A phenylalanine on one of the target's helices, flanked by arginines, a methionine and glutamines, was the landmark of this site. The target was a DUF2336 domain-containing protein from Sphingomonadaceae, and the binder was an 85-residue helical miniprotein. Every structure and binding effect here came from computer prediction, with nothing measured.

Target: MGDADGSAAHPHLLRLVRGAPVQRNLSDAIHAICAVHGDHPGMVEEALNRLAQPAGHDWLVAVADGFTAERAYLSRLLAAVGPLPSTPGQSETASALVGERHTLEMLARSDRAGCATGAVAALLHDWVPIRRVLDVAAMRFGIDVVRPSFPAEPDTARIVATLGAPPSGERAVTFGAQQLFAQHRGLWSLLEARASARDDL

Starting binder: DLFDEFESILKSLKKASDGDDDWLRAFIKTLRDTLGSEMGRQIARFLESFIDFADDDDDEEDAEEFFVMLFNNFRRLRAIERLRR

This is the structural model for those sequences.
Amino acid sequence: MGDADGSAAHPHLLRLVRGAPVQRNLSDAIHAICAVHGDHPGMVEEALNRLAQPAGHDWLVAVADGFTAERAYLSRLLAAVGPLPSTPGQSETASALVGERHTLEMLARSDRAGCATGAVAALLHDWVPIRRVLDVAAMRFGIDVVRPSFPAEPDTARIVATLGAPPSGERAVTFGAQQLFAQHRGLWSLLEARASARDDL
Amino acid sequence: DLFDEFESILKSLKKASDGDDDWLRAFIKTLRDTLGSEMGRQIARFLESFIDFADDDDDEEDAEEFFVMLFNNFRRLRAIERLRR
């Protein structure tokens, strides 16, 4: 489910982490990732603020703490990678990225038990391939690569199983995860189309 | 404009779905046929996920969330399409 639907197998991501990626494509990716995930509060903090029951609270706190460090890393990368590459249709791109961020916020704020948990679990899964791109940028621009600090996968699996146990919970977890992966895959497709419009592929 | 175009499509499909048990499936098929295979496929995947998500508790808040998420996806897909010109 996650690998094919999300970031890990996307051709543009693979192009950025293999060989010698075009520098403008790398800079463009850092800017886009910051537009969607770089601001506080992010979707994890929104999910924590909306949590109505104790299940998953400590897990979300730990995830939010990890993303505080990831946003600091993103901020250093953003300062280092230079300006956003000039690309046709920039206002449409900016609008699309606002829409992606908004969709993730809606998943995080959902009243359906399991939706935010599914989305955040998918985020943690998909951050692994995303981090490979960030780390390539860090090495290229002289930024220290630090290890992410998130809950262990068995802890995430346990919370997902707890909130997904009833049928409505299972559907909500699945929906949140699927939408998170779709937004990230869409992000890479947008970046690929931008690179093509610049003749940078 | 893009928002007006999207809103018009949705109004037409809501109107046409009256009395149909699987109106959303008919909508998905229409989008697939109208928007081409790639854009239609991505929107259809969202809609199929939403059908399962919305089954428990259909109310106006779910419809509003549906519209906003669908519009956000549509806006991104149009940006991609124009860049591929």

The binder faced the site with its third and fourth helices. Each mutant was compared with the baseline, the best design up to that point. Residues numbered below 86 in what follows belong to the binder, and higher ones to the target.

## Mutant 1

D20S left the modelled interaction essentially unchanged. Neither side chain at this loop position kept contact with the target, and the starting design remained the baseline.

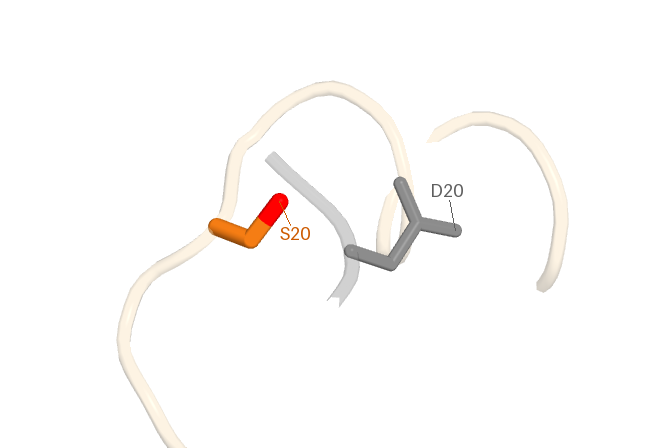
D20S, with the old binder overlaid on the new pose, the old side chain gray and the new one orange; target residues, blue elsewhere, are too distant to appear. Dashes in these pictures mark polar contacts in a single prediction; a bond that most other predictions lack is treated as absent in the text.

## Mutant 2

K29P, D56G, R75K and A79T together strengthened the modelled interaction and became the baseline. On helix 4, Lys75 preserved the arginine's hydrogen bonds to the target's Ser95, and Thr79 lay against Glu92 as alanine had. Position 29 was off the interface, while Gly56 gave up a salt bridge to Arg171. These contacts did not explain the gain.

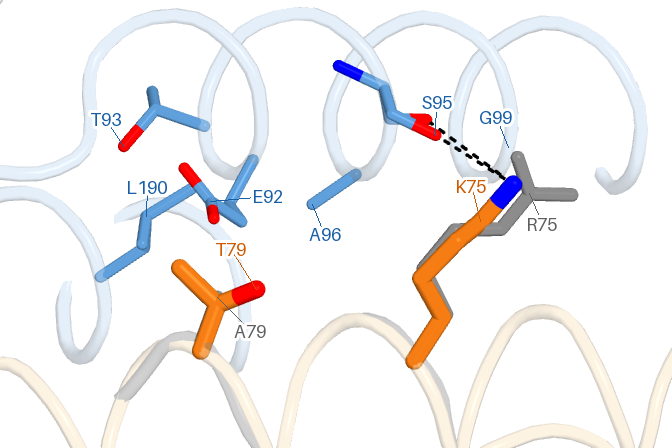
R75K and A79T near the target's Glu92, Ser95 and Ala96.

## Mutant 3

With F46M, D57N, M69A and R84M, the modelled interaction became far weaker. Met46 lost the phenylalanine's contact with the target's Gln179, and Asn57 lost a salt bridge to Arg112. Ala69 still touched Thr103 but could not reach Met106 or Phe175, probably leaving hydrophobic surface uncovered. Met84 gained contact with Ala193 and Ser196, but the set was discarded.

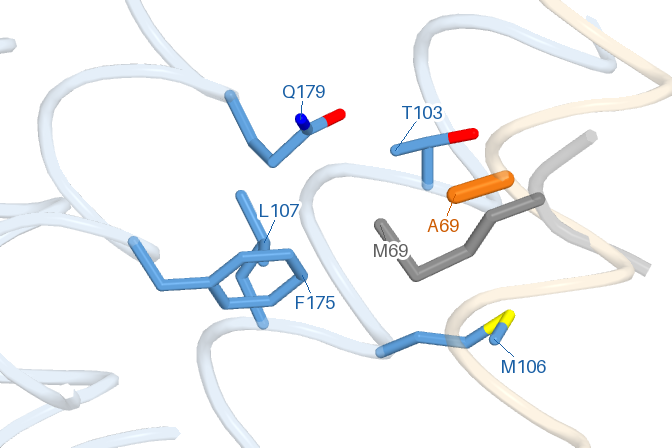
M69A among the target's Thr103, Met106, Leu107 and Phe175.

## Mutant 4

D52E made no appreciable difference to the modelled interaction. Both acids, on helix 3, only grazed the target's Arg171, and the swap was not kept.

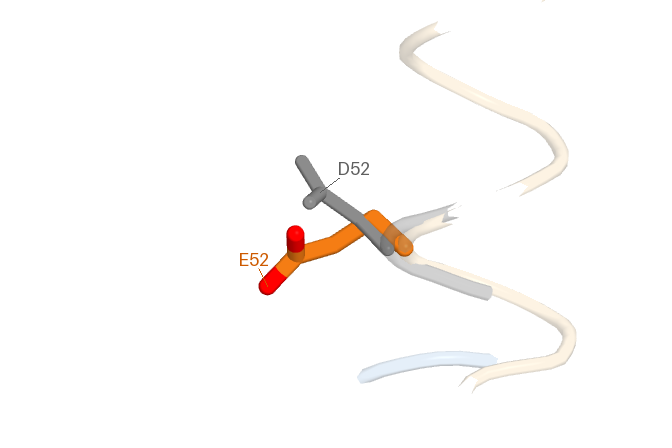
D52E, with no target residue near enough to draw.

## Mutant 5

F53H, E65Y, N73F and I80A weakened the modelled interaction drastically and were dropped. No reliable pose emerged, so only the old contacts offered clues. Phe53 had nestled among the target's Arg112, Ala172 and Phe175, and Glu65 against Met106. Asn73 had hydrogen-bonded to Gln183, and Ile80 had covered Ser189 and Leu190. Disturbing packing and polar pairing along so much of the interface was plausibly too much at once.

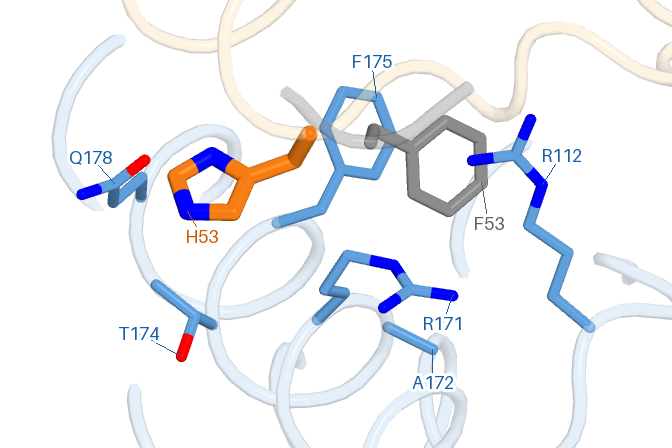
F53H near the target's Arg112, Ala172 and Phe175.

## Mutant 6

A54V alone gave a stronger modelled interaction and a new baseline. Alanine on helix 3 had just brushed the target's Arg112, whereas valine rested against it. Phe53 also regained a contact with Cys115, although its backbone hydrogen bond to Arg112 and Asp57's salt bridge disappeared. An arginine has a hydrocarbon stem, and covering it may have outweighed those polar losses.

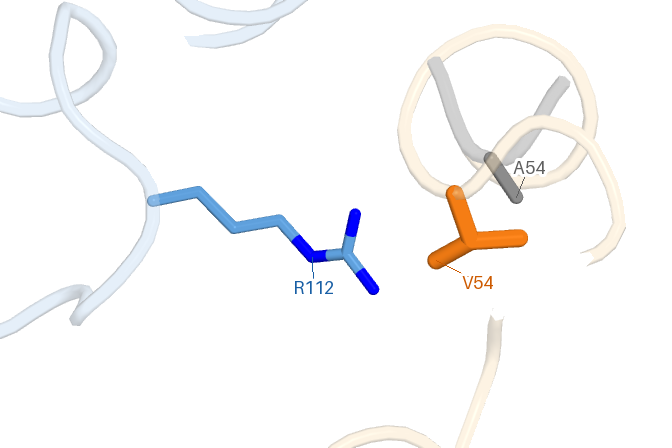
A54V beside the target's Arg112.

## Mutant 7

The swap Q42Y weakened the modelled interaction and was rejected. Glutamine on helix 3 had made no lasting contact, and the tyrosine only skimmed the target's Ala182 and Gln183. The contacts gave no clear reason for the decline.

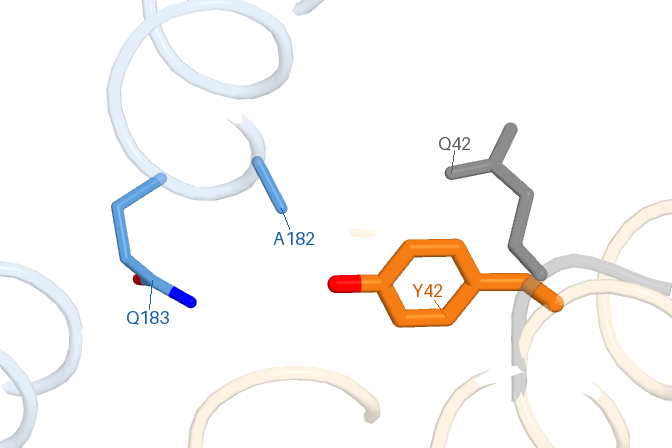
Q42Y near the target's Ala182 and Gln183.

## Mutant 8

Under F46H, F50M, D55I and E61N, the modelled interaction grew weaker, so the baseline stood. His46 replaced packing against the target's Gln179 with a hydrogen bond, and Met50 still met Phe175. Ile55 lost a salt bridge to Arg171, while Asn61 removed a negative charge near Asp111. Ser49 and Val54 also lost their contacts. Giving up both phenylalanines may have loosened helix 3 more than the charge relief could repay.

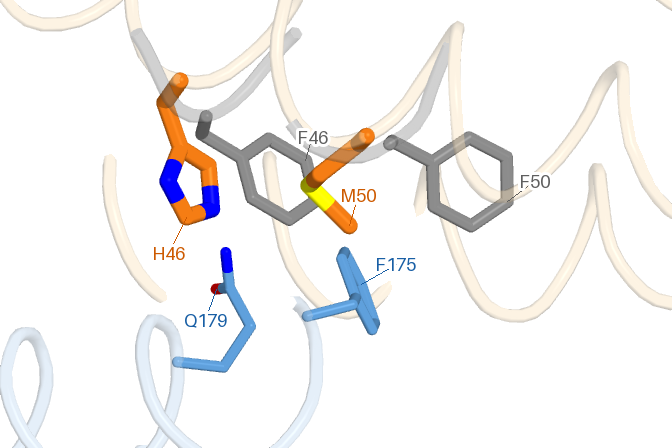
F46H and F50M beside the target's Phe175 and Gln179.

## Mutant 9

R41D left the modelled interaction about level and was not adopted. The charge reversal fell on a helix 3 position where neither residue engaged the target.

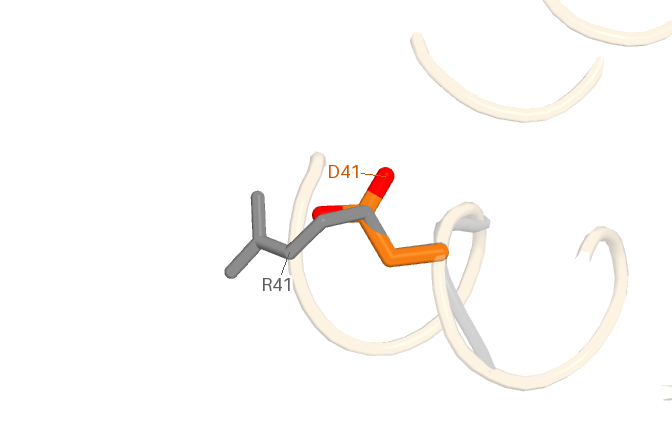
R41D, with no target residue within drawing distance.

## Mutant 10

After A16K, the modelled interaction was much as before. This helix 1 position stayed clear of the target with either side chain, and the baseline kept alanine.

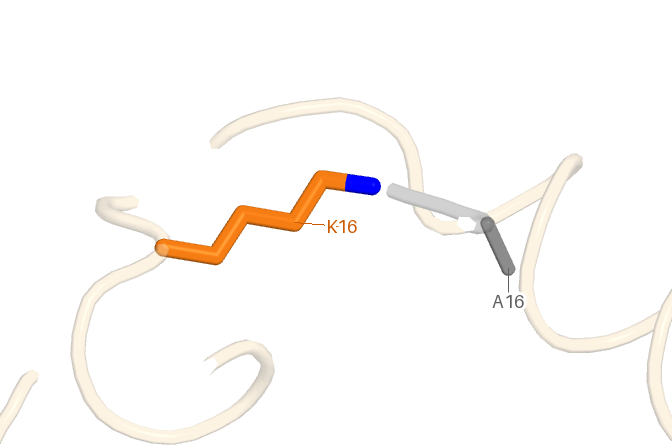
A16K, with the old binder overlaid on the new pose and no target residue close enough to show.

## Mutant 11

L47T, D52E, D55G and D58I made the modelled interaction stronger, and all entered the baseline. Thr47 and Ile58 had no regular target contact. Gly55 surrendered the salt bridge to the target's Arg171, while Glu52 hydrogen-bonded to that arginine through its own backbone. On helix 4, Asn72 gained a hydrogen bond to His102 and Thr79 reached Leu190. D52E alone had been neutral earlier, so the gain probably involved the other swaps, perhaps through a reshaped loop after helix 3.

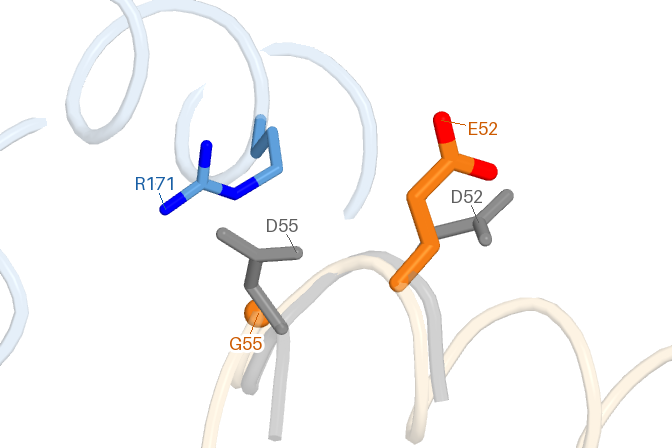
D55G and D52E near the target's Arg171.

## Mutant 12

S49A scarcely moved the modelled interaction and was set aside. Alanine on helix 3 sat against the target's Phe175 just as serine had, suggesting that the hydroxyl mattered little here.

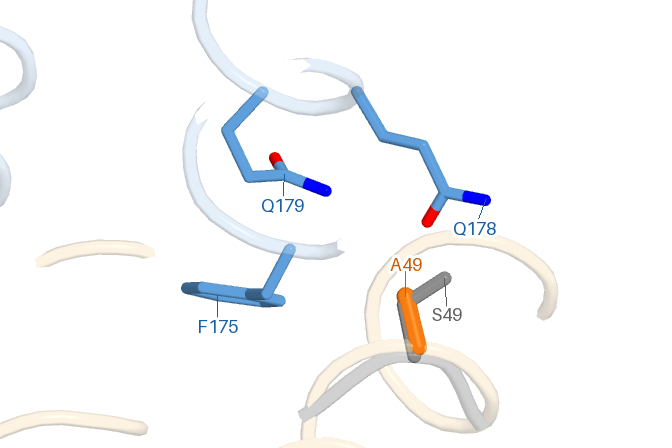
S49A near the target's Phe175, Gln178 and Gln179.

## Mutant 13

A weaker modelled interaction followed L2Y, F50L, M69F and R84I, and none was retained. Tyr2 reached the target's Glu92, and Ile84 settled against Ala193. In the centre, Leu50 and Phe69 both touched Phe175, but position 69 traded Met106 for Thr103, and Phe46 slipped off Phe175. A rigid ring may have fitted this space less well than flexible methionine.

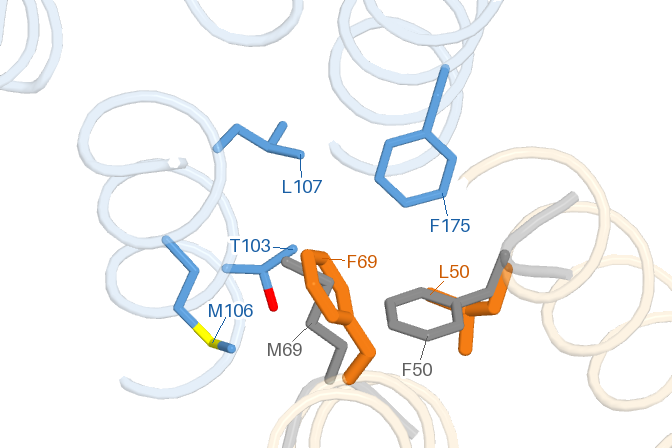
M69F and F50L among the target's Thr103, Met106, Leu107 and Phe175.

## Mutant 14

F46Q, F50I, E52D and M69V also weakened the modelled interaction, leaving the baseline in place. Gln46 hydrogen-bonded to the target's Gln179 but lost Phe175. Val69 lost that ring too, touching Thr103 and Met106. Ile50 kept its contact with Phe175, while Asp52 lacked the backbone hydrogen bond to Arg171. Thinner packing around Phe175 was a likely cost, even though the binder's Phe66 now reached it.

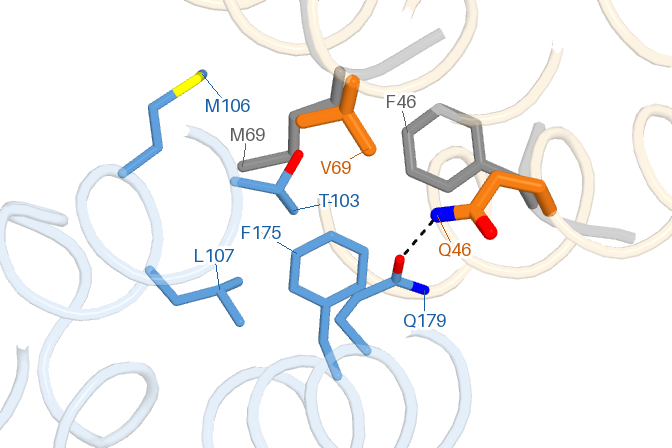
M69V and F46Q near the target's Met106, Phe175 and Gln179.

## Mutant 15

With F46H, V68I, R76Q and R82Q, the modelled interaction weakened, and the mutant was abandoned. His46 again hydrogen-bonded to the target's Gln179 at the expense of packing. Arg76 on helix 4 had formed a salt bridge with Glu100 and a hydrogen bond with Gln183; the shorter, neutral glutamine lost both and hydrogen-bonded to Glu100 instead. Ile68 still met Met106 and Gln82 still grazed Glu92, making positions 46 and 76 the likelier causes.

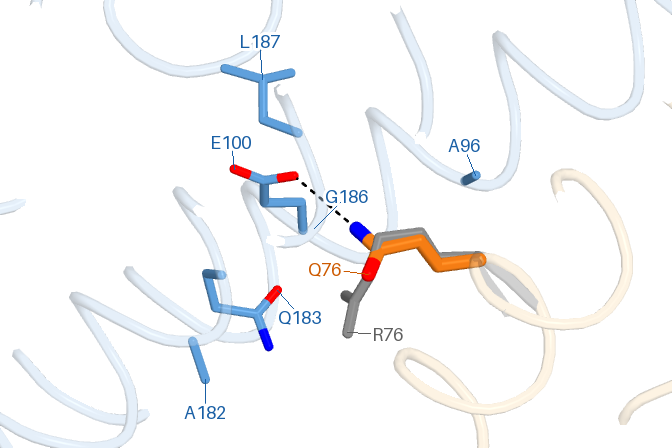
R76Q near the target's Glu100, Gln183 and Gly186.

## Mutant 16

L31V had no clear effect on the modelled interaction and was not carried forward. Neither residue on helix 2 held contact with the target.

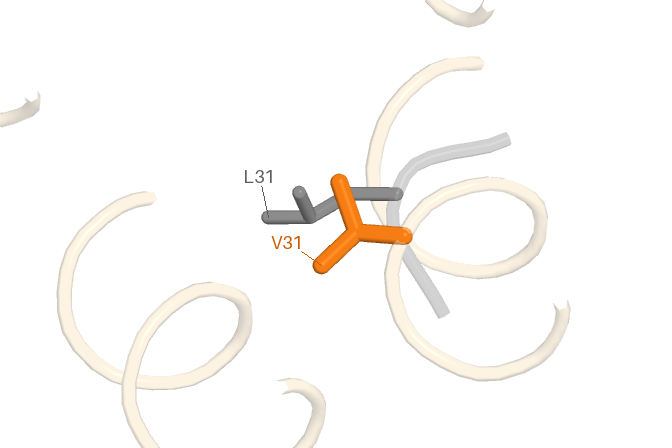
L31V, with no target residue close enough to appear.

## Mutant 17

F46R, F50L, E65N and N72K left the modelled interaction far weaker, and the baseline was retained. Arg46 lost the target's Phe175, and Leu50 only brushed it, while Asn65 stayed against Met106. Asn72 had hydrogen-bonded to His102, Thr103 and the backbone of Gly99. Lysine stayed beside Gly99 but made none of those bonds, probably because its long chain could not mimic a compact amide. Central packing and a polar network had thus failed together.

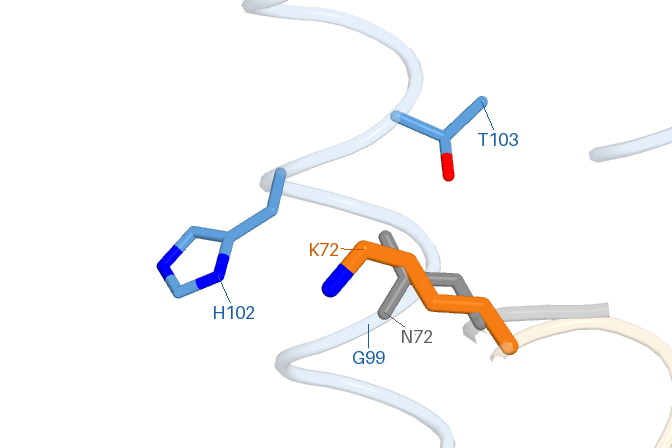
N72K beside the target's Gly99, His102 and Thr103.

## What the predictions favored

The best design was mutant 11, which included the swaps of mutants 2 and 6. Its modelled interaction was far stronger than the starting design's, and its predicted pose was confident.

Final binder: DLFDEFESILKSLKKASDGDDDWLRAFIPTLRDTLGSEMGRQIARFTESFIEFVGGDIDEEDAEEFFVMLFNNFKRLRTIERLRR

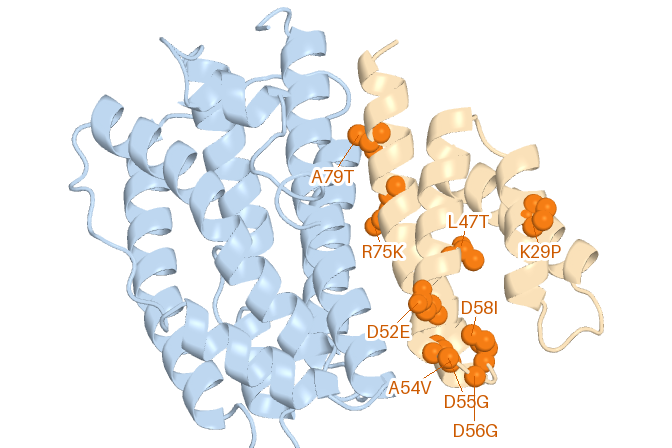
The final complex, with the target pale blue, the binder pale orange and side chains changed from the start as orange spheres.

The predictions favored a hydrophobic cluster around the target's Phe175: binder phenylalanines at 46, 50 and 53, a small residue at 49, and Met69 extending to Met106. Valine at 54, against Arg112, was the only swap shown to help by itself.

Along helix 4, the favored design paired Asn72 with Gly99, His102 and Thr103, Asn73 with Gln183, Lys75 with Ser95, and Arg76 with Glu100. Ile80 and Leu83 added nonpolar packing near Leu190 and Ala193. Salt bridges from binder positions 55 and 56 to Arg171 appeared dispensable.

The models argued against tyrosine at 42, and against replacing the central phenylalanines, Met69, Asn72 or Arg76. Those replacements always came in groups, so their individual costs remained uncertain. Overall, the predictions favored keeping Phe175 well covered, and new hydrogen bonds or peripheral contacts did not rescue mutants that disturbed that cover.